Engineer: How does a binder grip a surface with so few large side chains? The target is a DUF3060 domain-containing protein from Sphingomonas, and the site is mostly strands rich in glycine and alanine, with acidic residues around them.

Target sequence: MRDVRKLTLMILAPIAAGWAIPAQAQTEFSGAGETSEIHCDGGSVQVEGADNTLVIHGPCKSLSVAGASNRITIALDAQSAIRVEGADNEIRWSAPGKARPKLSVTGAGNRVSRQP

The starting design is a 72-residue minibinder: RQRKLTKEQKEKAKKKIKEKFDKAKEKLKARLKKKNGNSSSSDQEQQKIIEEMQEMEEVMQRVLDRMDKKDE

Predicted starting complex, target first:
């Protein structure tokens, strides 16, 4: 029974009359102690879990991380965003030229830095 | 890439997430203890540390909820 959660889901459902939300190029990864390599092909990546090590080949429009102790290397698009929620996550990013992602980092011990 | 996390893998990830947040909270508690021992810090600094701890709790709950809402 999930009466309260029904309200939350319904709020976002009717963006378009058909509720066929445009397919966003979003790759979702969920893991526990996994090592993986992802290609976002101009899309976005969502990472959930703990102790994962990811290499994400770009260009990526955005990265969203929720979890702990994830180690992520990502290649970003010229206009990009990174969102991190959790603890002890480390994200190393690269982007063309002088471009920098918009950053939203909440929690504790998260590190987001440009690759050397 | 794992599309089907087992319940065991999900619980393992949640345990690790809680562990890391608990460790971070211990560091904030140590900072708060140090300021109390010195008596020179302002109420604003102590309030900021308390707010950080509250925010970490909210973030932790949001992350754990995402793990539970999750699916395959």
């Amino acid at each position: 029974m999930r009466d309260v959660r029904k309200l939350t889901l319904m709020i976002l459902a009717p963006i378009a009359a058909g509720w066929a939300i445009p397919a966003q190029a979003q790759t979702e990864f969920s893991g526990a102690g996994e090592t993986s390599e992802i290609h976002c092909d101009g899309g976005s990546v969502q990472v959930e879990g703990a102790d994962n090590t990811l290499v994400i080949h770009g260009p990526c429009k955005s990265l969203s991380v929720a979890g702990a102790s994830n180690r992520i290397t990502i290649a970003l698009d010229a206009q990009s965003a990174i969102r991190v929620e959790g603890a002890d996550n480390e994200i190393r990013w690269s982007a063309p030229g002088k471009a920098r992602p918009k950053l939203s980092v909440t929690g504790a011990g998260n590190r987001v830095s440009r690759q050397p | 890439r794992q599309r089907k996390l087992t319940k065991e893998q999900k619980e393992k990830a949640k345990k690790k997430i809680k562990e890391k947040f608990d460790k971070a909270k211990e560091k904030l508690k140590a900072r708060l203890k140090k300021k109390n021992g010195n008596s020179s810090s302002s109420d604003q600094e102590q309030q900021k540390i308390i707010e950080e701890m509250q925010e970490m709790e909210e973030v932790m709950q949001r992350v754990l909820d995402r793990m539970d809402k999750k699916d395959e």

Analyst: It lays two helices and an N-terminal loop across that surface. All the structures and outcomes here are computed, not measured.

Engineer: If the binder adopts A24H, Q44E and V63I, are they worth keeping?

Analyst: Yes, predicted binding improves, and this variant becomes the baseline. In the first helix, Ala24 only grazes the target's Ala108, whereas His24 rests against Ala108 and Asp88 and hydrogen-bonds to the aspartate. In the second, Ile63 keeps valine's contact with the target's Ala66 and also reaches Glu85. Position 44 stays off the interface. The added reach at 24 and 63 plausibly helps, but the credit cannot be divided.

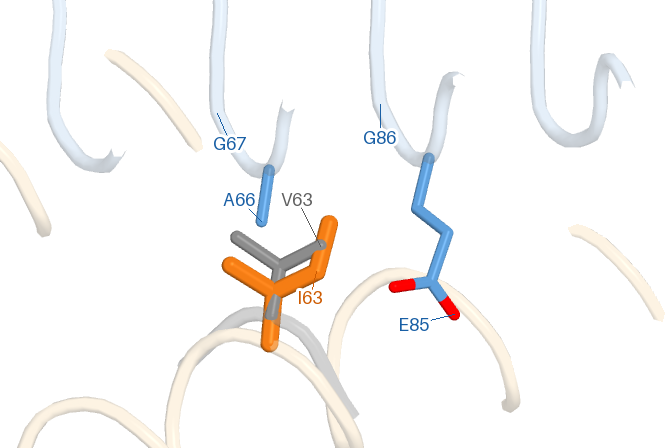
V63I beside the target's Ala66, Gly67, Glu85 and Gly86, with the old side chain gray, the new one orange and target residues blue. In every panel, a dashed line is a polar contact in that particular model; the discussion ignores those that don't recur across predictions.

Engineer: Is the interaction likely to be reinforced by V59K?

Analyst: No, it is likely badly undermined. Val59, in the second helix, lies against the target's Glu85. Lysine might seem a natural partner, but it settles against Gly107 instead. The binder also loses the salt bridges from Arg62 to Glu85 and Arg3 to Glu34, and Ile63 leaves Ala66. A long, charged side chain here seems to disturb how the binder sits.

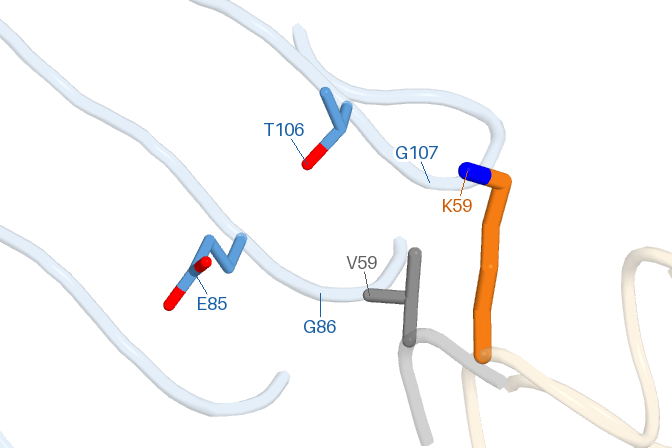
V59K with the target's Glu85, Gly86, Thr106 and Gly107.

Engineer: After Q2E and I63T, how well does it bind?

Analyst: Probably less well than the baseline. Gln2, in the loop, touches the target's Glu28, while Glu2 loses that contact, perhaps through charge repulsion. The smaller, more polar Thr63 only brushes Ala66 and Glu85, where isoleucine sits firmly. The binder's Arg66 gains a salt bridge to Glu48, but Lys70 loses its own, and Arg3 loses Glu34. Either substitution could be responsible.

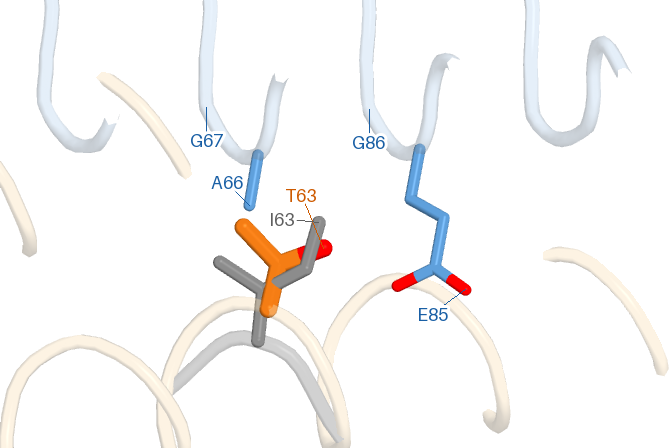
I63T with the target's Ala66, Gly67, Glu85 and Gly86.

Engineer: If the baseline acquires I17S, F21H and R66D, which way does binding move?

Analyst: Sharply downward, most likely, and no reliable bound arrangement emerges. In the baseline's first helix, Ile17 covers the target's Gly67 and Ala68, and Phe21 covers Gly86 and Ala87. Arg66, on the second helix, pairs with Glu85. This variant makes two hydrophobic contacts polar and puts an acid near an acid, and any of those changes could hurt.

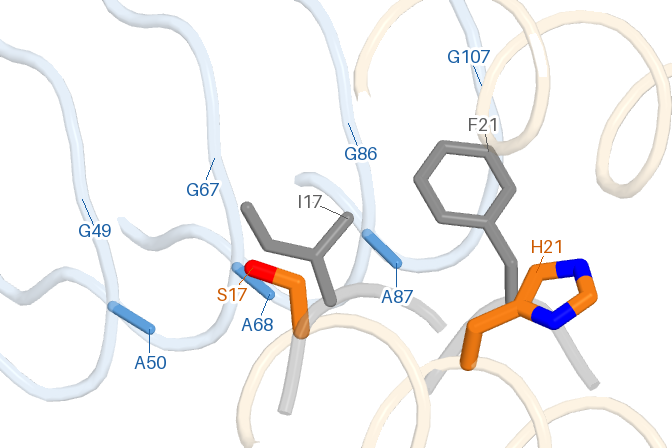
I17S and F21H with the target's Gly67, Ala68, Gly86, Ala87 and nearby residues.

Engineer: Are A13M, K20N and F21K worth adopting?

Analyst: No, predicted binding declines. All three are in the first helix. Met13 extends alanine's contact with the target's Gly49 to Gly31 and Ala32. Asn20 stays against Ala68, as lysine does, and adds hydrogen bonds to Ser69 and Asp88. Lys21, however, has no lasting hold on the target. The binder's Met60 now touches Gly86, while Ile17 loses Ala68 and Leu5 loses Gly31. Losing the aromatic ring may outweigh the additions, though this variant does not isolate it.

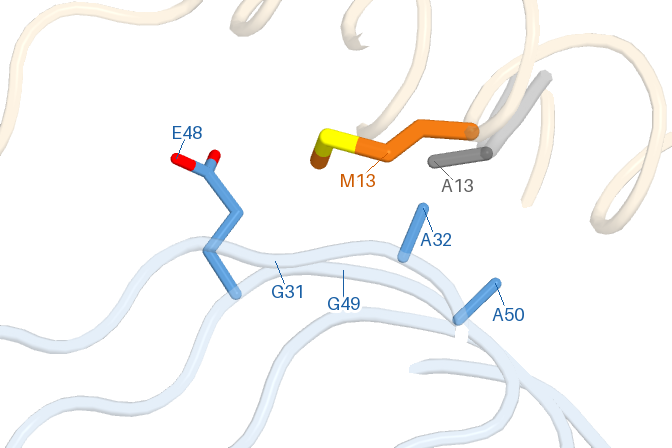
A13M with the target's Gly31, Ala32, Glu48, Gly49 and Ala50.

Engineer: Are A13M, H24F and I63V likely to reinforce the interaction?

Analyst: No, it is likely left about as is, so the baseline stays. Met13 spreads from the target's Gly49 to Ser30, Gly31 and Glu48. Phe24 keeps histidine's neighbors and adds Gly109, but cannot make its hydrogen bond to Asp88. Val63 gives up Glu85. Elsewhere, the binder's Lys20 gains a salt bridge to Asp51, Ile17 trades Ala68 for Gly49, and Leu5 loses Gly31. Gains and losses may simply cancel.

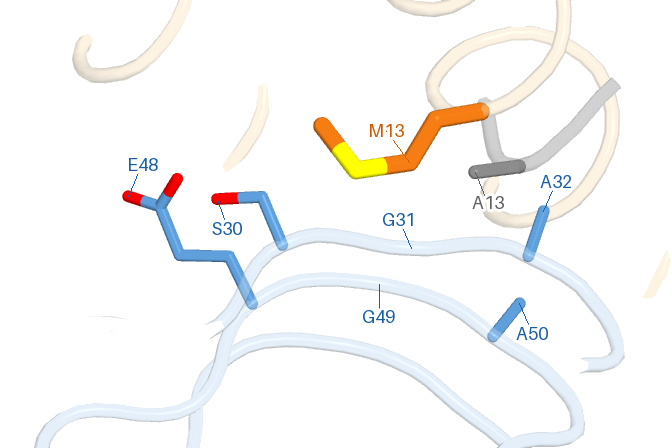
A13M with the target's Ser30, Gly31, Ala32, Glu48, Gly49 and Ala50.

Engineer: How well does it bind after Q2T and F21Y?

Analyst: Probably less well. Thr2 makes only glancing contact with the target's Glu28, less than glutamine does. Tyr21 covers Gly86 and Ala87 as phenylalanine does, and adds a hydrogen bond to the Gly86 backbone. A hydroxyl must shed water to enter an interface, so that bond may not repay its cost, but the two substitutions are not separated.

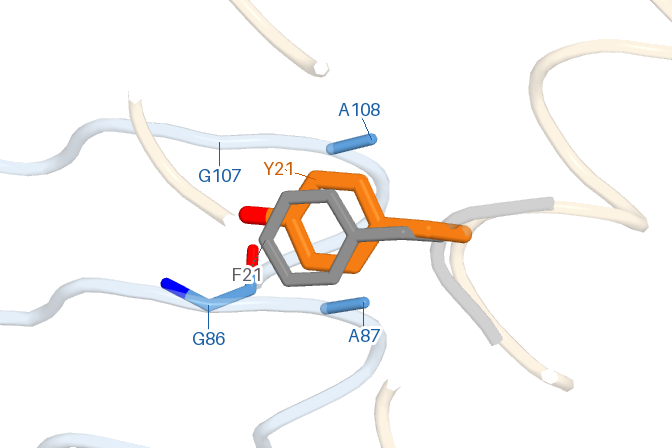
F21Y with the target's Gly86, Ala87, Gly107 and Ala108.

Engineer: With Q2N and G37S, which way does binding move?

Analyst: Probably nowhere, and neither is carried forward. The shorter Asn2 only skims the target's Thr27 and Glu28, while position 37 in the first helix stays clear of the target either way. Glutamine's closer contact with Glu28 therefore seems to matter little.

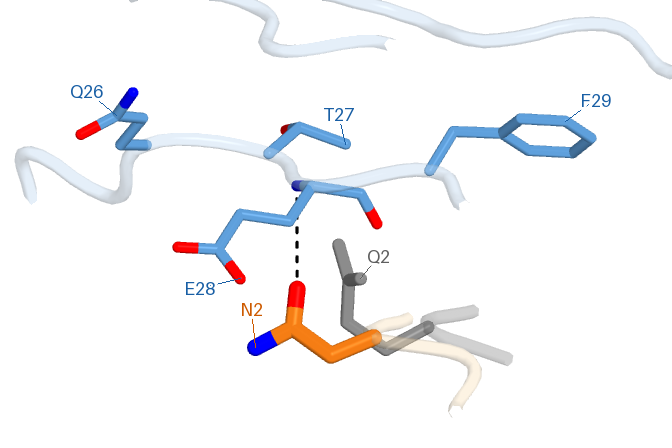
Q2N with the target's Gln26, Thr27, Glu28 and Phe29.

Engineer: Is I17Q worth keeping?

Analyst: No, predicted binding falls steeply, and the binder can no longer be placed with confidence. This substitution comes alone, so the effect belongs to position 17. Isoleucine lies over the target's Gly67 and Ala68, which offer little more than backbone and a methyl group. A polar amide probably suits that patch poorly, which also fits the result for the variant containing Ser17.

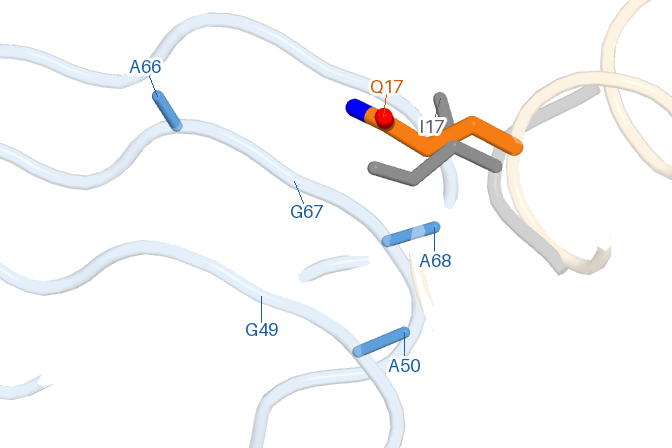
I17Q laid onto the earlier design's pose, with the target's Gly49, Ala50, Ala66, Gly67 and Ala68.

Engineer: Are Q2H, Q9F and F21M likely to strengthen the interaction?

Analyst: No, they likely weaken it. His2 drops the contact with the target's Glu28. Gln9, in the first helix, hydrogen-bonds to Glu34, whereas Phe9 cannot and merely grazes Ala32. Met21 still meets Gly86 and Ala87, but with a flexible chain in place of a ring. The lost hydrogen bond and the lost ring are both plausible causes.

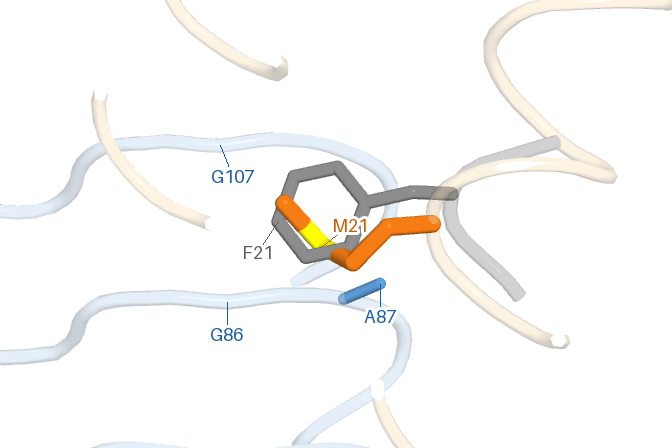
F21M with the target's Gly86, Ala87 and Gly107.

Engineer: After L5P, how well does it bind?

Analyst: Probably about as well as before, so Leu5 stays. Leucine touches the target's Ser30 and Gly31, and proline keeps only Ser30. The loop apparently tolerates proline's constrained backbone and the smaller footprint.

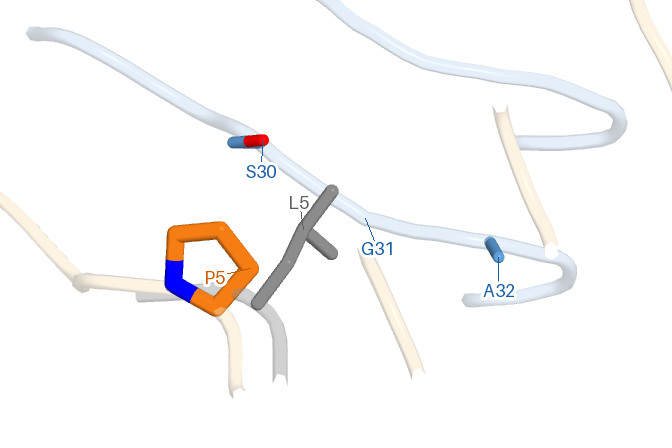
L5P with the target's Ser30, Gly31 and Ala32.

Engineer: If the baseline acquires F21M alone, where does binding go?

Analyst: Downward, most likely. Methionine touches the same target residues as phenylalanine, Gly86 and Ala87, while the binder's Ala13 loses Gly49. Being hydrophobic appears insufficient here. A flat, rigid ring probably covers the exposed glycine backbone better than a thin chain does.

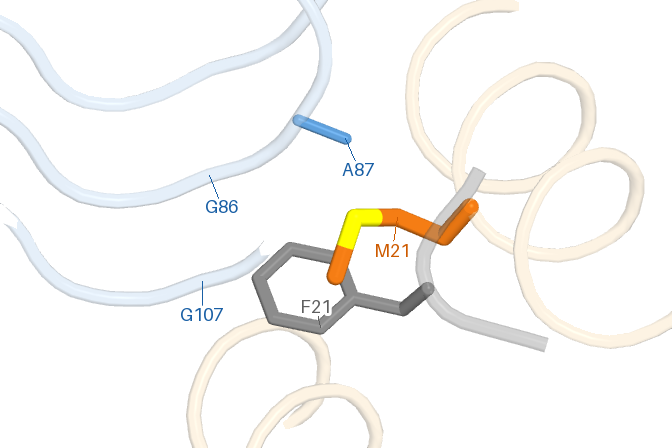
F21M with the target's Gly86, Ala87 and Gly107.

Engineer: Are R1N and K16I worth adopting?

Analyst: Yes, predicted binding improves, and this becomes the baseline. Position 1 holds no consistent contact before or after in this comparison. In the first helix, Ile16 lies against the target's Ala50 and Asp51 as lysine does, but gives up the salt bridge to Asp51. Exposed salt bridges are often worth little, and a branched hydrocarbon may cover Ala50 better. That is an inference, since R1N comes with it.

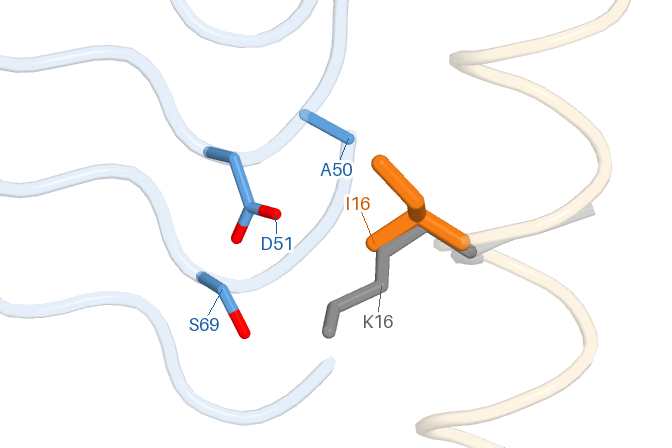
K16I with the target's Ala50, Asp51 and Ser69.

Engineer: Is the interaction likely to be reinforced by L5F, K20I and I63Q?

Analyst: No, it is likely greatly undermined. Phe5 keeps leucine's contacts with the target's Ser30 and Gly31. Ile20 adds Ala87 and Asp88 to lysine's contact with Ala68. Gln63 keeps Ala66 and Glu85 and hydrogen-bonds to the Gly67 backbone, while the binder's Arg62 and Arg66 gain contact with Glu85 and Ala66, respectively. These contacts do not explain the drop. Burying an amide at 63 or removing a positive charge near Asp88 might contribute.

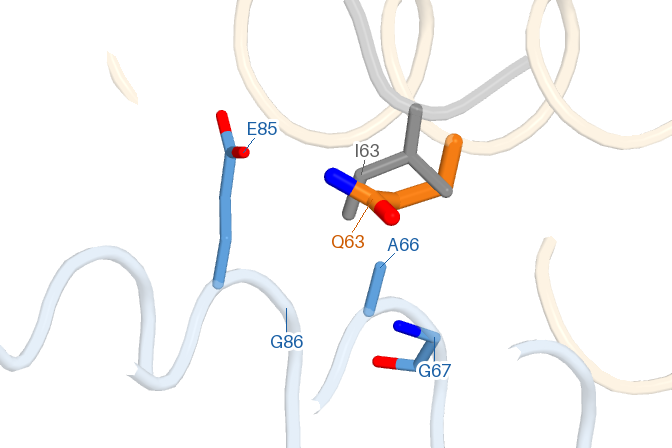
I63Q with the target's Ala66, Gly67, Glu85 and Gly86.

Engineer: How well does it bind after A13S, F21V and I63Q?

Analyst: Probably far less well, with no dependable binding position to inspect. Ser13 puts a hydroxyl where alanine meets the target's Gly49, Val21 removes the ring over Gly86 and Ala87, and Gln63 replaces a hydrocarbon beside Ala66. Each could weaken the nonpolar contact, but none can be singled out.

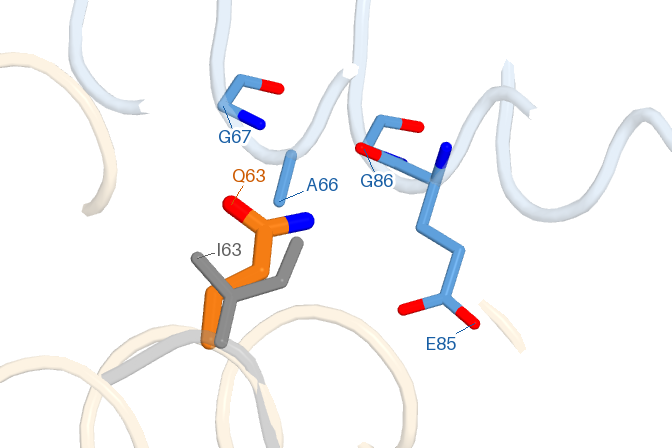
I63Q with the target's Ala66, Gly67, Glu85 and Gly86.

Engineer: If the baseline acquires L5M, which direction does binding move?

Analyst: Upward, most likely, so it is carried forward. Met5 touches the same target residues as leucine, Ser30 and Gly31, so the contacts alone do not account for the gain. Its unbranched chain may settle more comfortably along this shallow stretch.

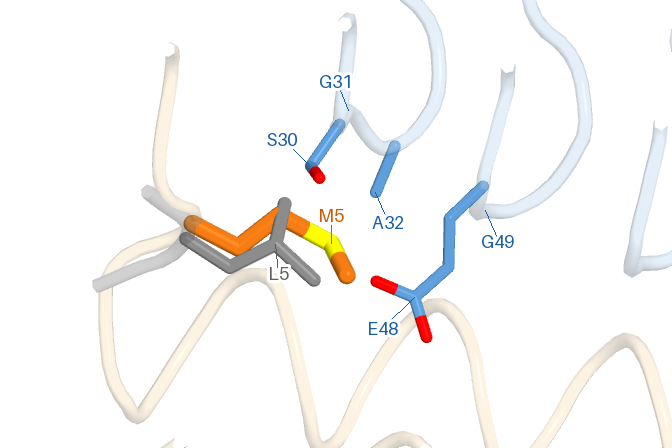
L5M with the target's Ser30, Gly31, Ala32, Glu48 and Gly49.

Engineer: Which design comes out best overall?

Analyst: The one carrying R1N, L5M, K16I, A24H, Q44E and V63I. It is predicted to bind far better than the start, with a confidently modelled interface.

Final sequence: NQRKMTKEQKEKAKKIIKEKFDKHKEKLKARLKKKNGNSSSSDEEQQKIIEEMQEMEEVMQRILDRMDKKDE

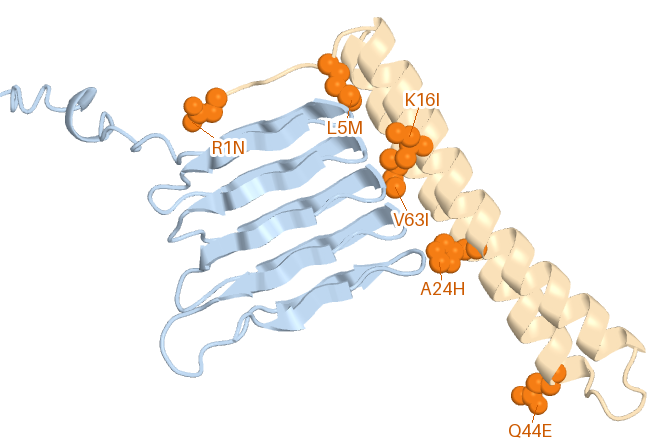
The whole final complex, with the target pale blue, the binder pale orange and side chains that differ from the start as orange spheres.

Engineer: So what does this target want from a binder?

Analyst: The predictions favor nonpolar cover for its glycine and alanine patches. The clearest cases are the binder's Ile17 over Gly67 and Ala68, its Phe21 over Gly86 and Ala87, and its Met5 along Ser30 and Gly31. Ile16 by Ala50, Ile63 by Ala66 and His24 bonding to Asp88 also appear favorable, though each arrives with other substitutions.

Around that core, the modelled binder meets the target's acids with polar partners: Arg3 and Gln9 at Glu34, Arg62 and Arg66 at Glu85, and Lys70 at Glu48. Its loop also makes backbone hydrogen bonds with Glu28.

The predictions argue against polar residues at 17, replacing Phe21, and lysine at 59, and less directly against polar residues at 63. They also caution against trading a well-fitted hydrophobic side chain for an extra hydrogen bond.